Editing a minibinder against a thioesterase domain

The starting design was a 90-residue minibinder, modelled against a thioesterase domain-containing protein from Alphaproteobacteria. All structures and effects on binding described here came from computer prediction, not measurement.

Target sequence: MDEVEDQIPDPPEGFVRSEGRGAYSGHNGPYFHRAIQGETTEQAFFALPRHANGLGLVHGGMLTSFLDGLMGAAVFRAARRPGVTIHLSVDFLHMGRVGEWVMGESHVTRLTREVAFVEGRAYVGRRDVVRGSGVFKLMHRRD

Starting design: GKPTKKEEKALKDLKILANQILAHLNVLIEPKLKGDTVTINVYIMEGGGSKKIIKKIRRRTSENIPKMKETLYKASGKRFKLKLKIIDFN

Co-folded model of the target and the binder:
Amino acid sequence: MDEVEDQIPDPPEGFVRSEGRGAYSGHNGPYFHRAIQGETTEQAFFALPRHANGLGLVHGGMLTSFLDGLMGAAVFRAARRPGVTIHLSVDFLHMGRVGEWVMGESHVTRLTREVAFVEGRAYVGRRDVVRGSGVFKLMHRRD
Amino acid sequence: GKPTKKEEKALKDLKILANQILAHLNVLIEPKLKGDTVTINVYIMEGGGSKKIIKKIRRRTSENIPKMKETLYKASGKRFKLKLKIIDFN
Repeated sequence: MDEVEDQIPDPPEGFVRSEGRGAYSGHNGPYFHRAIQGETTEQAFFALPRHANGLGLVHGGMLTSFLDGLMGAAVFRAARRPGVTIHLSVDFLHMGRVGEWVMGESHVTRLTREVAFVEGRAYVGRRDVVRGSGVFKLMHRRD
Repeated sequence: GKPTKKEEKALKDLKILANQILAHLNVLIEPKLKGDTVTINVYIMEGGGSKKIIKKIRRRTSENIPKMKETLYKASGKRFKLKLKIIDFN
């Protein structure tokens, strides 16, 4: 199968391409991130034809996976431990289109010893495309 | 002991520099002071298959040790030993 080269414009100001992510993220990316101090995590992707459904709109599954990754990163930053998704709720508010930078932000709303509650949204400019919430089980460090 | 106000600023300034140096790696960086040593704790958010990322962290940190030490000195007036600790959940 021939490799298709992605044509991606420069990311929004302050964003850099994320490296070292796993195979799923490598296949469905590339993803970009901006380091923020505090509990808010910011990421982005450029909507390519391979992210789209048959109508040229960003696939709901792509938006869902973007939110899941974004929320997982917020959990890691807040807890300093990885989390696994237990629950994910997503509202699809507006369409995303090929050729747009889809931005996202997320923050932990509650952190316990074992569980993190998270909120997030994805948007294009001022247009909210998706919003959601998640519950993550915190993993313990192995010795 | 707790870090002085100058030492806290030095750790904050070092954290900013380290985040710039390692920006592409999407890591969490947390410098800590103990005695005469500042340890740069670098947490890798993705587990498994992290050998490439660890190599990049070590290389970029090594390349920037003089700048990191100068950053700490400018803020604190003290010369610290610098140590890297990589935390991987693999």

The binder's loop from Ala23 to Asn26 lay against the target's Val16, Glu19 and His33, and Lys56 and Arg60 in its second helix formed salt bridges to that same glutamate. Binder residues Tyr43, Met45 and Phe89 gathered around Phe76 on a target helix. The binder's Glu30 and Glu46 paired with the target's Arg80 and Arg21, respectively.

The first variant was Asn19→Gln + His24→Arg. Asn19, in the binder's first helix, had no lasting contact with the target, while His24 rested against target Val16 and Glu19 and shared a backbone hydrogen bond with the latter. Predicted affinity was essentially unchanged, so the starting design was retained. Gln19 reached target Gly38, and Arg24 kept the backbone bond but lost touch with target Val16. A gain and a loss may have cancelled.

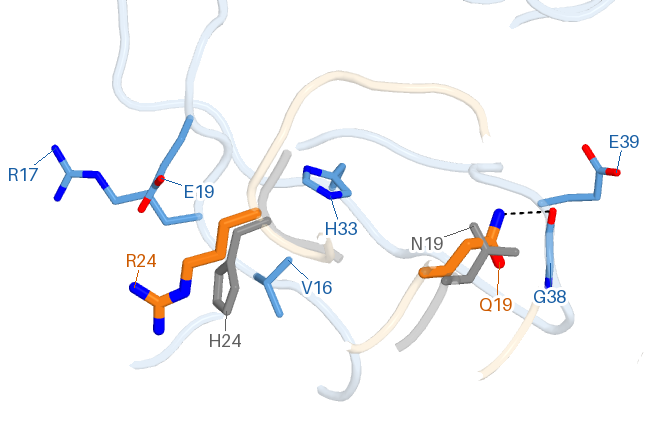
Asn19→Gln + His24→Arg near target Val16, Glu19 and Gly38, with old side chains in gray, new ones in orange and target residues in blue. Throughout, dashed lines are the polar contacts of just the one model drawn; the text goes by what most predictions agree on, which may be fewer bonds.

Next came Asn26→Tyr + Leu28→Phe. Asn26 lay against target His33, and Leu28, on the binder's first strand, against target Arg77 and Arg80. This variant was predicted to bind far better and became the best design so far. Tyr26 leaned on target Arg21, hydrogen-bonded to target Gln43 and made a backbone bond with target Glu19. Phe28 added target Phe76 to the arginine contacts, and binder Glu46 gained a hydrogen bond to target Ser25. Aromatic rings sit well against arginine's flat charged group, which may explain some of the gain, though neither edit can be credited alone.

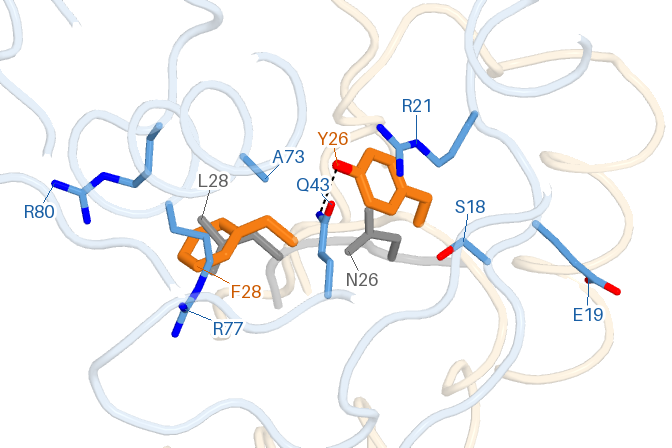
Asn26→Tyr + Leu28→Phe with target Glu19, Arg21, Gln43, Arg77 and Arg80.

Glu30→Trp + Ile44→Leu altered the binder's first and second strands. Glu30 had a salt bridge with target Arg80, whereas Ile44 only grazed target Phe76. Predicted affinity decreased sharply, and the edits were dropped. The variant could not be placed reliably on the target, so its contacts are unknown. Losing the charge pair is a plausible cause, but the change at position 44 may also have mattered.

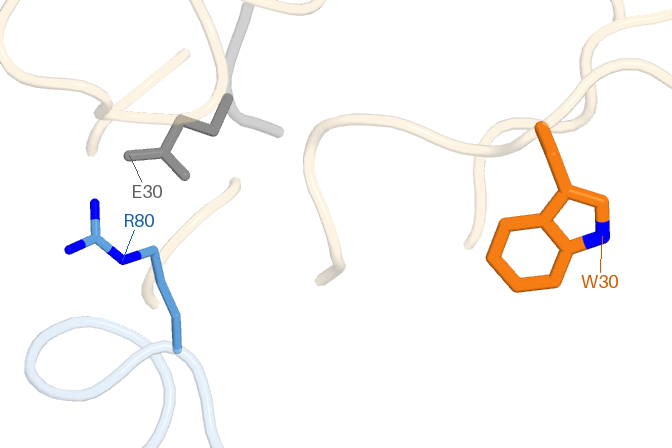
Glu30→Trp beside target Arg80, with the variant overlaid on the earlier design's pose.

His24→Arg was then tried alone, replacing the ring that met target Val16 and Glu19. It was computed to be strongly unfavorable, with no dependable binding position. A long, flexible arginine may substitute poorly for a compact ring beside the valine, as the contact lost in the first variant suggested.

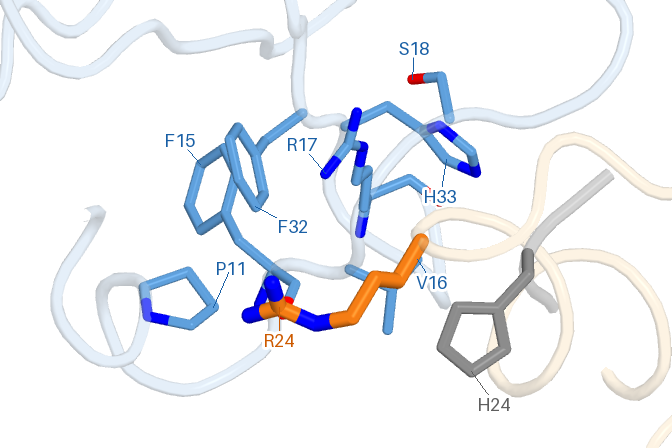
His24→Arg superimposed on the earlier design's pose, near target Val16, Arg17 and His33.

Met45→Phe + Glu46→Leu changed the loop after the binder's second strand. Met45 touched target Ala73 and Phe76, and Glu46 combined its salt bridge to target Arg21 with hydrogen bonds to target Ser25 and the backbone of target Gly22. The pair underperformed badly in silico, and its placement was uncertain. Leucine can make none of those polar side-chain interactions, and a rigid phenylalanine may have fitted less easily than methionine.

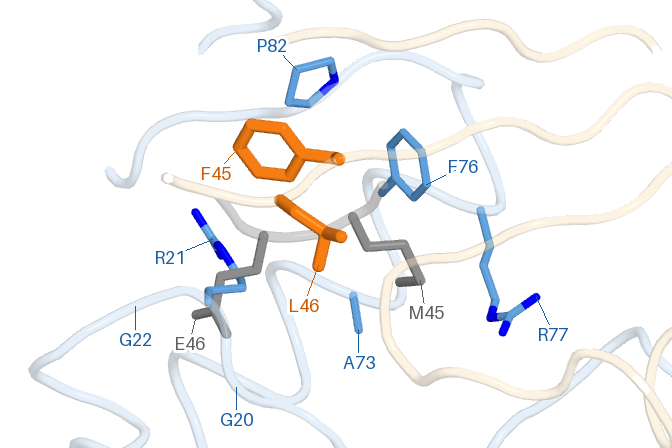
Met45→Phe + Glu46→Leu with target Arg21, Gly22, Ala73 and Phe76.

Near the binder's C-terminus, Asp88→Lys + Phe89→Ile replaced an aspartate that brushed target Asp143 and a ring nestled among target Phe76, Arg81, Pro82 and Arg141. The variant was predicted to bind much worse, and no trustworthy arrangement emerged. Isoleucine probably could not fill the ring's space, and the lysine may have been unwelcome near the target's arginines.

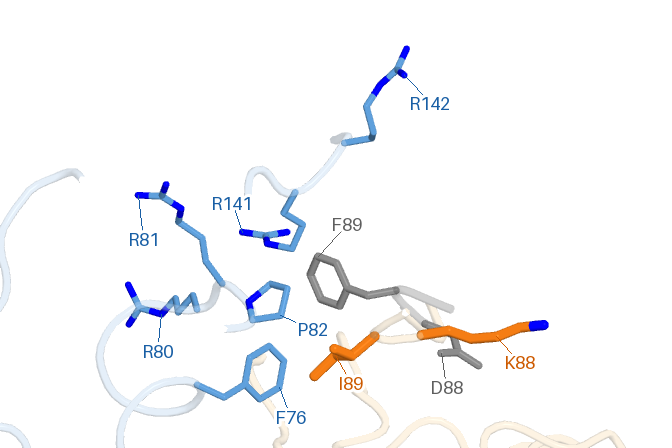
Asp88→Lys + Phe89→Ile among target Phe76, Arg81, Pro82 and Arg141.

Ile44→Gln put a polar side chain at the strand position that skimmed target Phe76. Predicted affinity fell steeply, leaving the binding geometry unresolved. So faint a contact does not explain the loss. The isoleucine may instead support the binder's own fold and so position its neighbors Tyr43 and Met45.

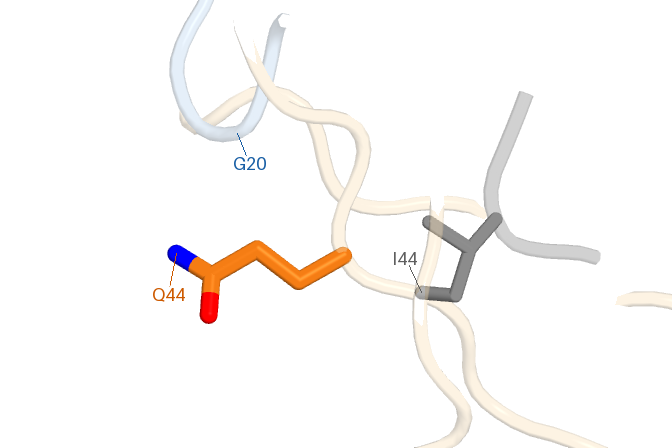
Ile44→Gln with target Gly20, laid onto the earlier design's pose.

Tyr26→Phe + Glu46→Asp removed the hydroxyl from the tyrosine bonded to target Gln43 and shortened the acid that reached target Arg21, Gly22 and Ser25. Together they were expected to hurt binding greatly, and the complex could not be modelled with confidence. Even conservative edits can break hydrogen bonds, which need the appropriate group at a precise distance, and either edit may have done so.

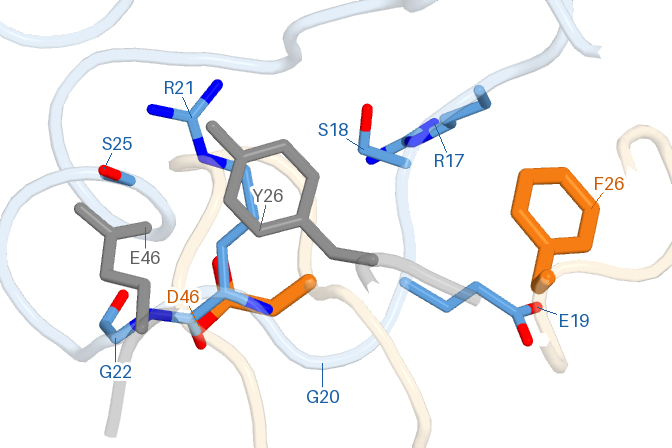
Tyr26→Phe + Glu46→Asp overlaid on the earlier design's pose, with target Glu19, Arg21, Gly22 and Ser25.

Met45→Ala trimmed the side chain lying across target Ala73 and Phe76. The edit was computed to be highly unfavorable and gave no reliable placement. As a lone change, it pointed to the methionine itself, which probably covers a nonpolar part of the target helix that alanine cannot reach.

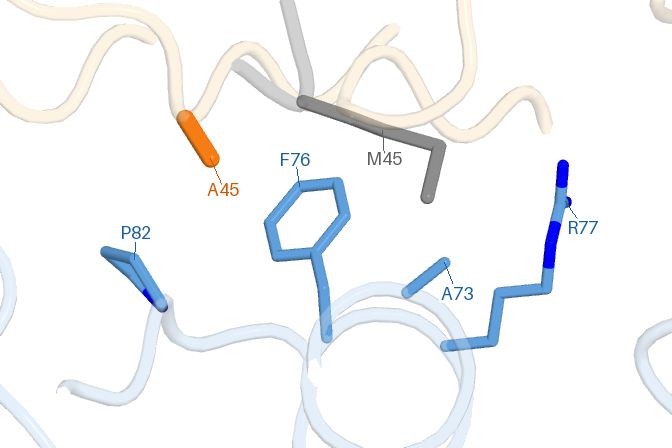
Met45→Ala facing target Ala73 and Phe76.

His24→Pro returned to the loop residue beside target Val16 and Glu19. It was predicted to bind worse and was not kept. Proline preserved the backbone bond to target Glu19 but lost the valine contact, while binder Tyr26 picked up target Ser18 and His33. As with arginine, the backbone bond alone seemed insufficient to replace what histidine offered.

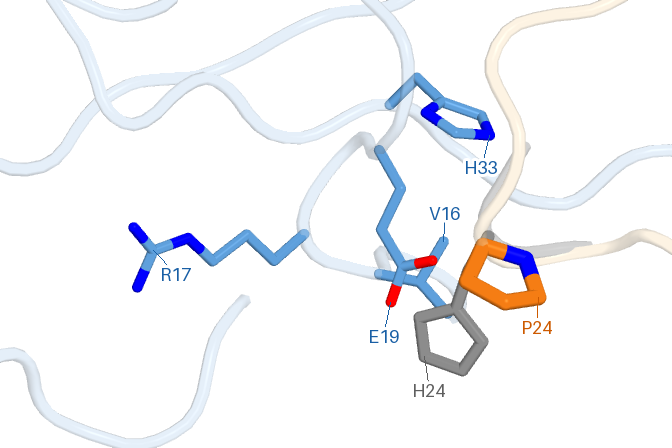
His24→Pro next to target Val16, Glu19 and His33.

Asn19→Gln was next tested alone, lengthening a helix residue that now lightly touched target Ala35 and Ile36. Predicted affinity increased, making this the best design so far. Binder Gln19 and Gln20 both settled against target Ile36, and binder His24 gained a hydrogen bond to the backbone of target Arg17. The extra reach probably helped seat the helix, a benefit that His24→Arg may have masked in the first variant.

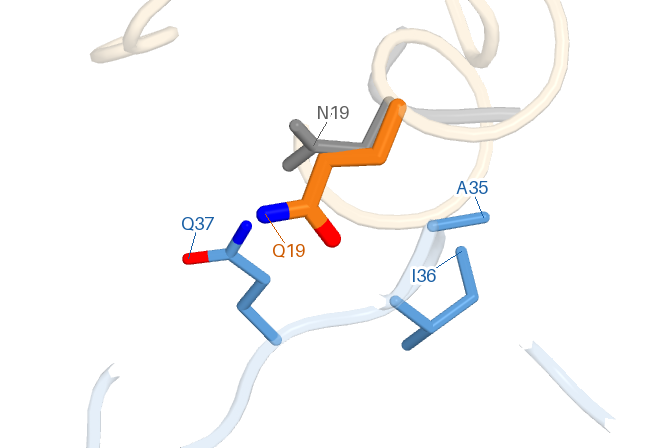
Asn19→Gln alongside target Ala35, Ile36 and Gln37.

On that background, Leu25→Val shortened a loop residue in marginal contact with target Glu19 and His33. It underperformed by a wide margin in silico. Valine made the same faint contacts, and binder Tyr26 added one with target Ser18, so the contacts offer little explanation. Valine branches close to the backbone and may have strained the loop.

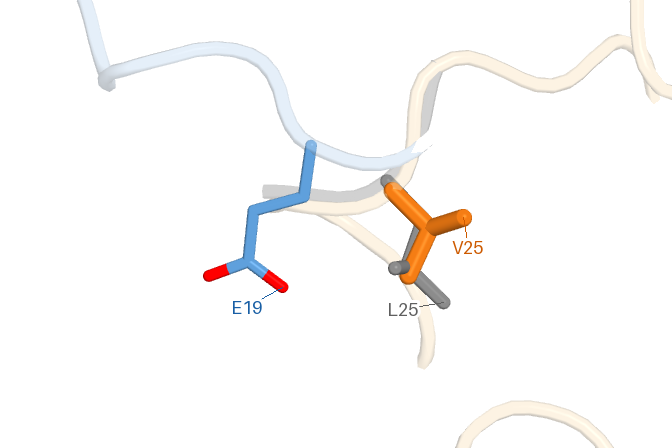
Leu25→Val near target Glu19.

Gln19→Val + Tyr26→Gln replaced the helix residue on target Ile36 and the ring that engaged target Arg21 and Gln43. A large decrease in predicted affinity followed. Val19 met target Ala35 instead, and Gln26 touched target Ser18 and Arg21 without the tyrosine's hydrogen bonds. Binder Gln20, His24 and Phe28 also lost contacts, while binder Ala23 and Phe89 gained others, suggesting a broader shift to a poorer fit.

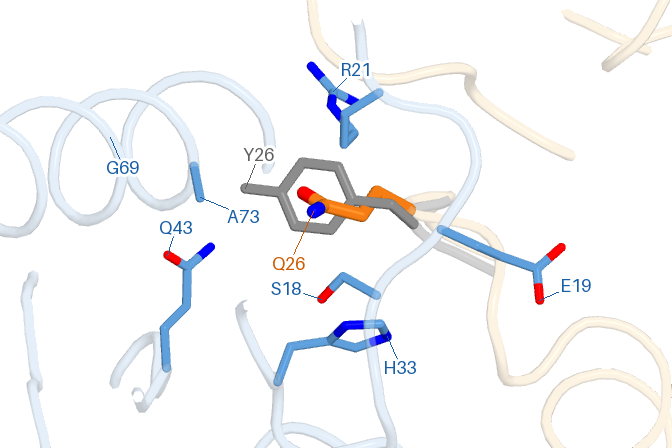
Tyr26→Gln with target Ser18, Glu19, Arg21 and Gln43.

Tyr26→Leu + Met45→Phe exchanged the same hydrogen-bonding tyrosine along with the methionine on target Ala73 and Phe76. This variant was predicted to bind far worse. Leu26 lay against target Arg21 and His33 but lacked the bonds to target Glu19 and Gln43. Phe45 kept the methionine's partners and added target Gly72. Nonpolar contact apparently did not make up for the missing hydrogen bonds, although the bulkier ring could share the blame.

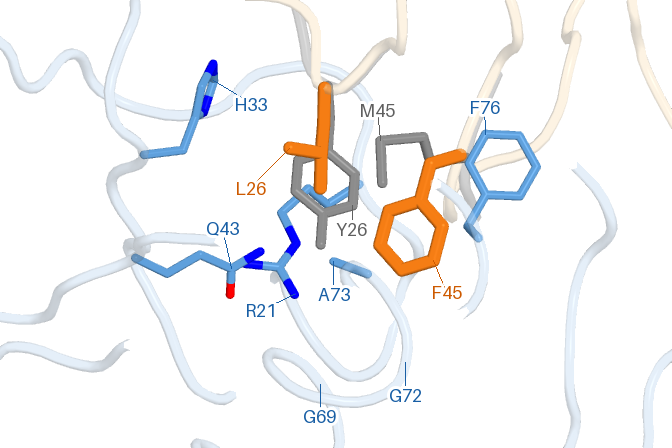
Tyr26→Leu + Met45→Phe near target Arg21, His33, Gly72, Ala73 and Phe76.

In Phe28→Asp + Ile44→Val, an acid replaced the ring against target Arg77 and Arg80, and the isoleucine at the edge of target Phe76 was shortened. The combination was computed to be unfavorable. Asp28 formed salt bridges with both arginines, and Val44 still only grazed the target. Exposed salt bridges compete with water and may have been worth less than the ring's broad surface, or the smaller valine may have weakened the binder's fold.

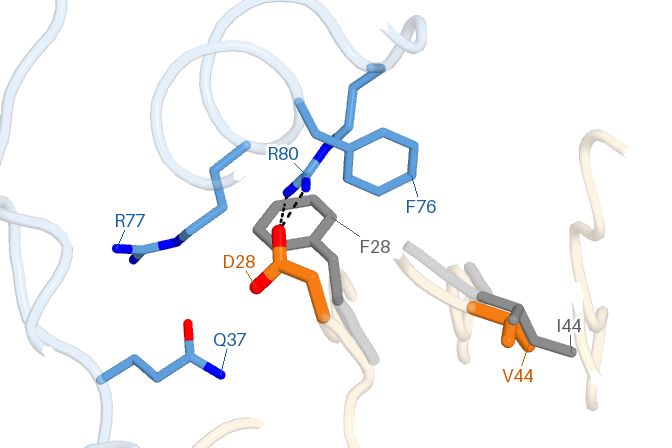
Phe28→Asp + Ile44→Val with target Phe76, Arg77 and Arg80.

Ala18→Leu + Asn41→Lys changed positions in the binder's first helix and second strand, neither in steady contact with the target. The variant outperformed the best design so far in silico and took its place. The new residues made no lasting target contact either, so the interface does not explain the gain. A steadier binder fold is one possibility, and the contributions of the two edits cannot be separated.

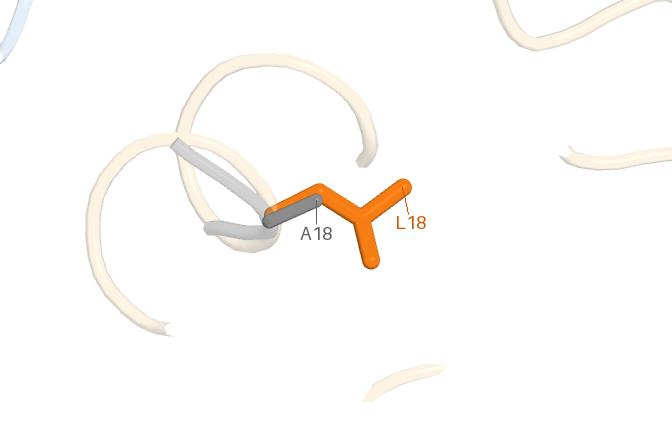
Ala18→Leu, with no target residue near enough to be drawn.

With those edits in place, Ile16→Val + Ile44→Ala shortened a first-helix residue resting on target Ile36 and the strand residue that brushed target Phe76. The pair was expected to hurt binding severely. Val16 now scarcely reached the target isoleucine, and Ala44 remained peripheral, though binder Tyr26 gained contacts with target His33 and Ala73. Looser helix contact and poorer internal support at position 44 are both plausible causes.

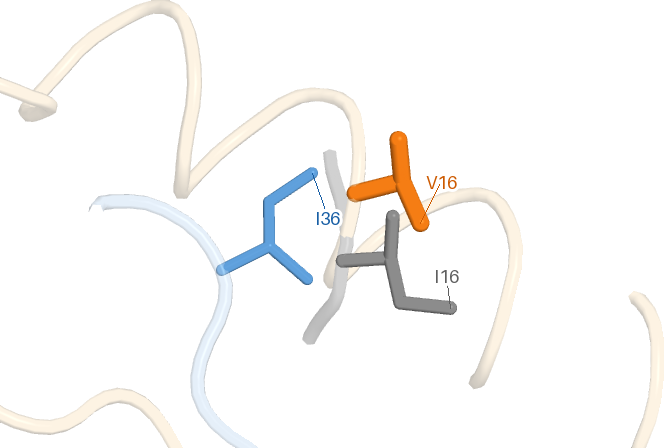
Ile16→Val opposite target Ile36.

Tyr26→Asn + Ile53→Gln restored the original residue at the position touching target Glu19, Arg21 and Gln43, and replaced a second-helix isoleucine lying on target Gly20. Predicted affinity dropped greatly, with no well-defined complex. Asparagine probably lacked the tyrosine's reach, and glutamine may have been a poorer cover for the exposed backbone at the glycine.

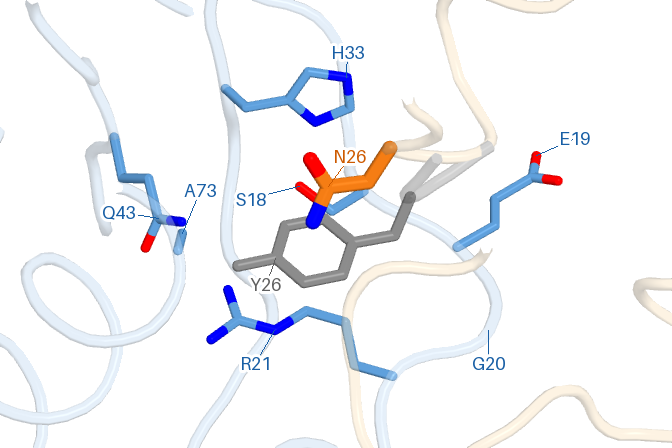
Tyr26→Asn among target Glu19, Arg21, His33 and Gln43.

Leu25→Lys + Phe89→Tyr put a positive charge where leucine touched target Glu19 and added a hydroxyl to the ring among target Phe76, Arg81, Pro82 and Arg141. It was predicted to bind much worse and could not be positioned reliably. The hydroxyl may have been hard to accommodate, or the loop may depend on leucine, as the valine edit suggested.

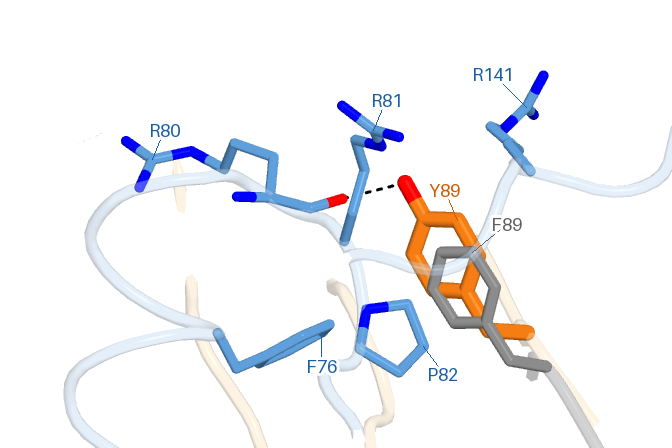
Phe89→Tyr with target Phe76, Arg81, Pro82 and Arg141.

The best design overall carried Ala18→Leu + Asn19→Gln + Asn26→Tyr + Leu28→Phe + Asn41→Lys. It was predicted to bind far better than the start, and its interface was modelled with confidence.

Final design: GKPTKKEEKALKDLKILLQQILAHLYVFIEPKLKGDTVTIKVYIMEGGGSKKIIKKIRRRTSENIPKMKETLYKASGKRFKLKLKIIDFN

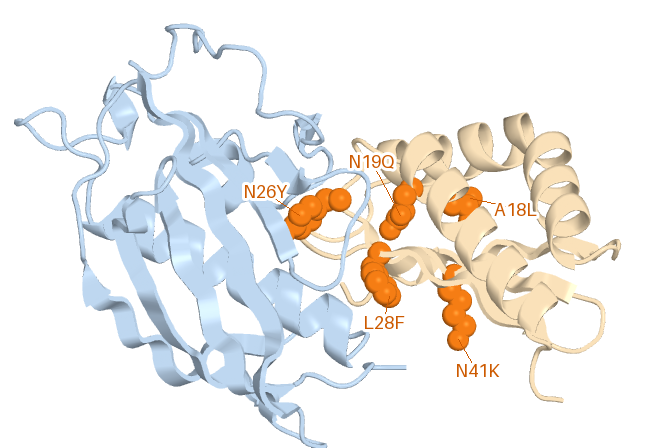
The whole final complex, with the target in pale blue, the binder in pale orange and side chains that differ from the start as orange spheres.

Against this target, the predictions favor a binder that surrounds target Phe76 with large aromatic or nonpolar side chains, here Phe28, Tyr43, Met45 and Phe89. Beside that cluster they favor glutamates at binder positions 30 and 46, paired with target Arg80 and Arg21. The binder's loop did best with histidine at 24, leucine at 25 and tyrosine at 26, bonding to the backbone of target Glu19 while the tyrosine reached target Arg21 and Gln43. Binder Ile16, Gln19 and Gln20 covered target Ile36, and binder Ile53 and Lys56 met target Gly20 and Glu19.

The clearest things to avoid, judging from single edits to the binder, are arginine or proline at 24, valine at 25, glutamine at 44 and alanine at 45. Replacing binder Tyr26, Phe28, Glu30, Glu46 or Phe89 also went with lower predicted affinity, though always alongside another edit. The predictions also favor keeping Leu25 and Ile44 despite their modest contacts, perhaps because they hold the binder's interface in shape.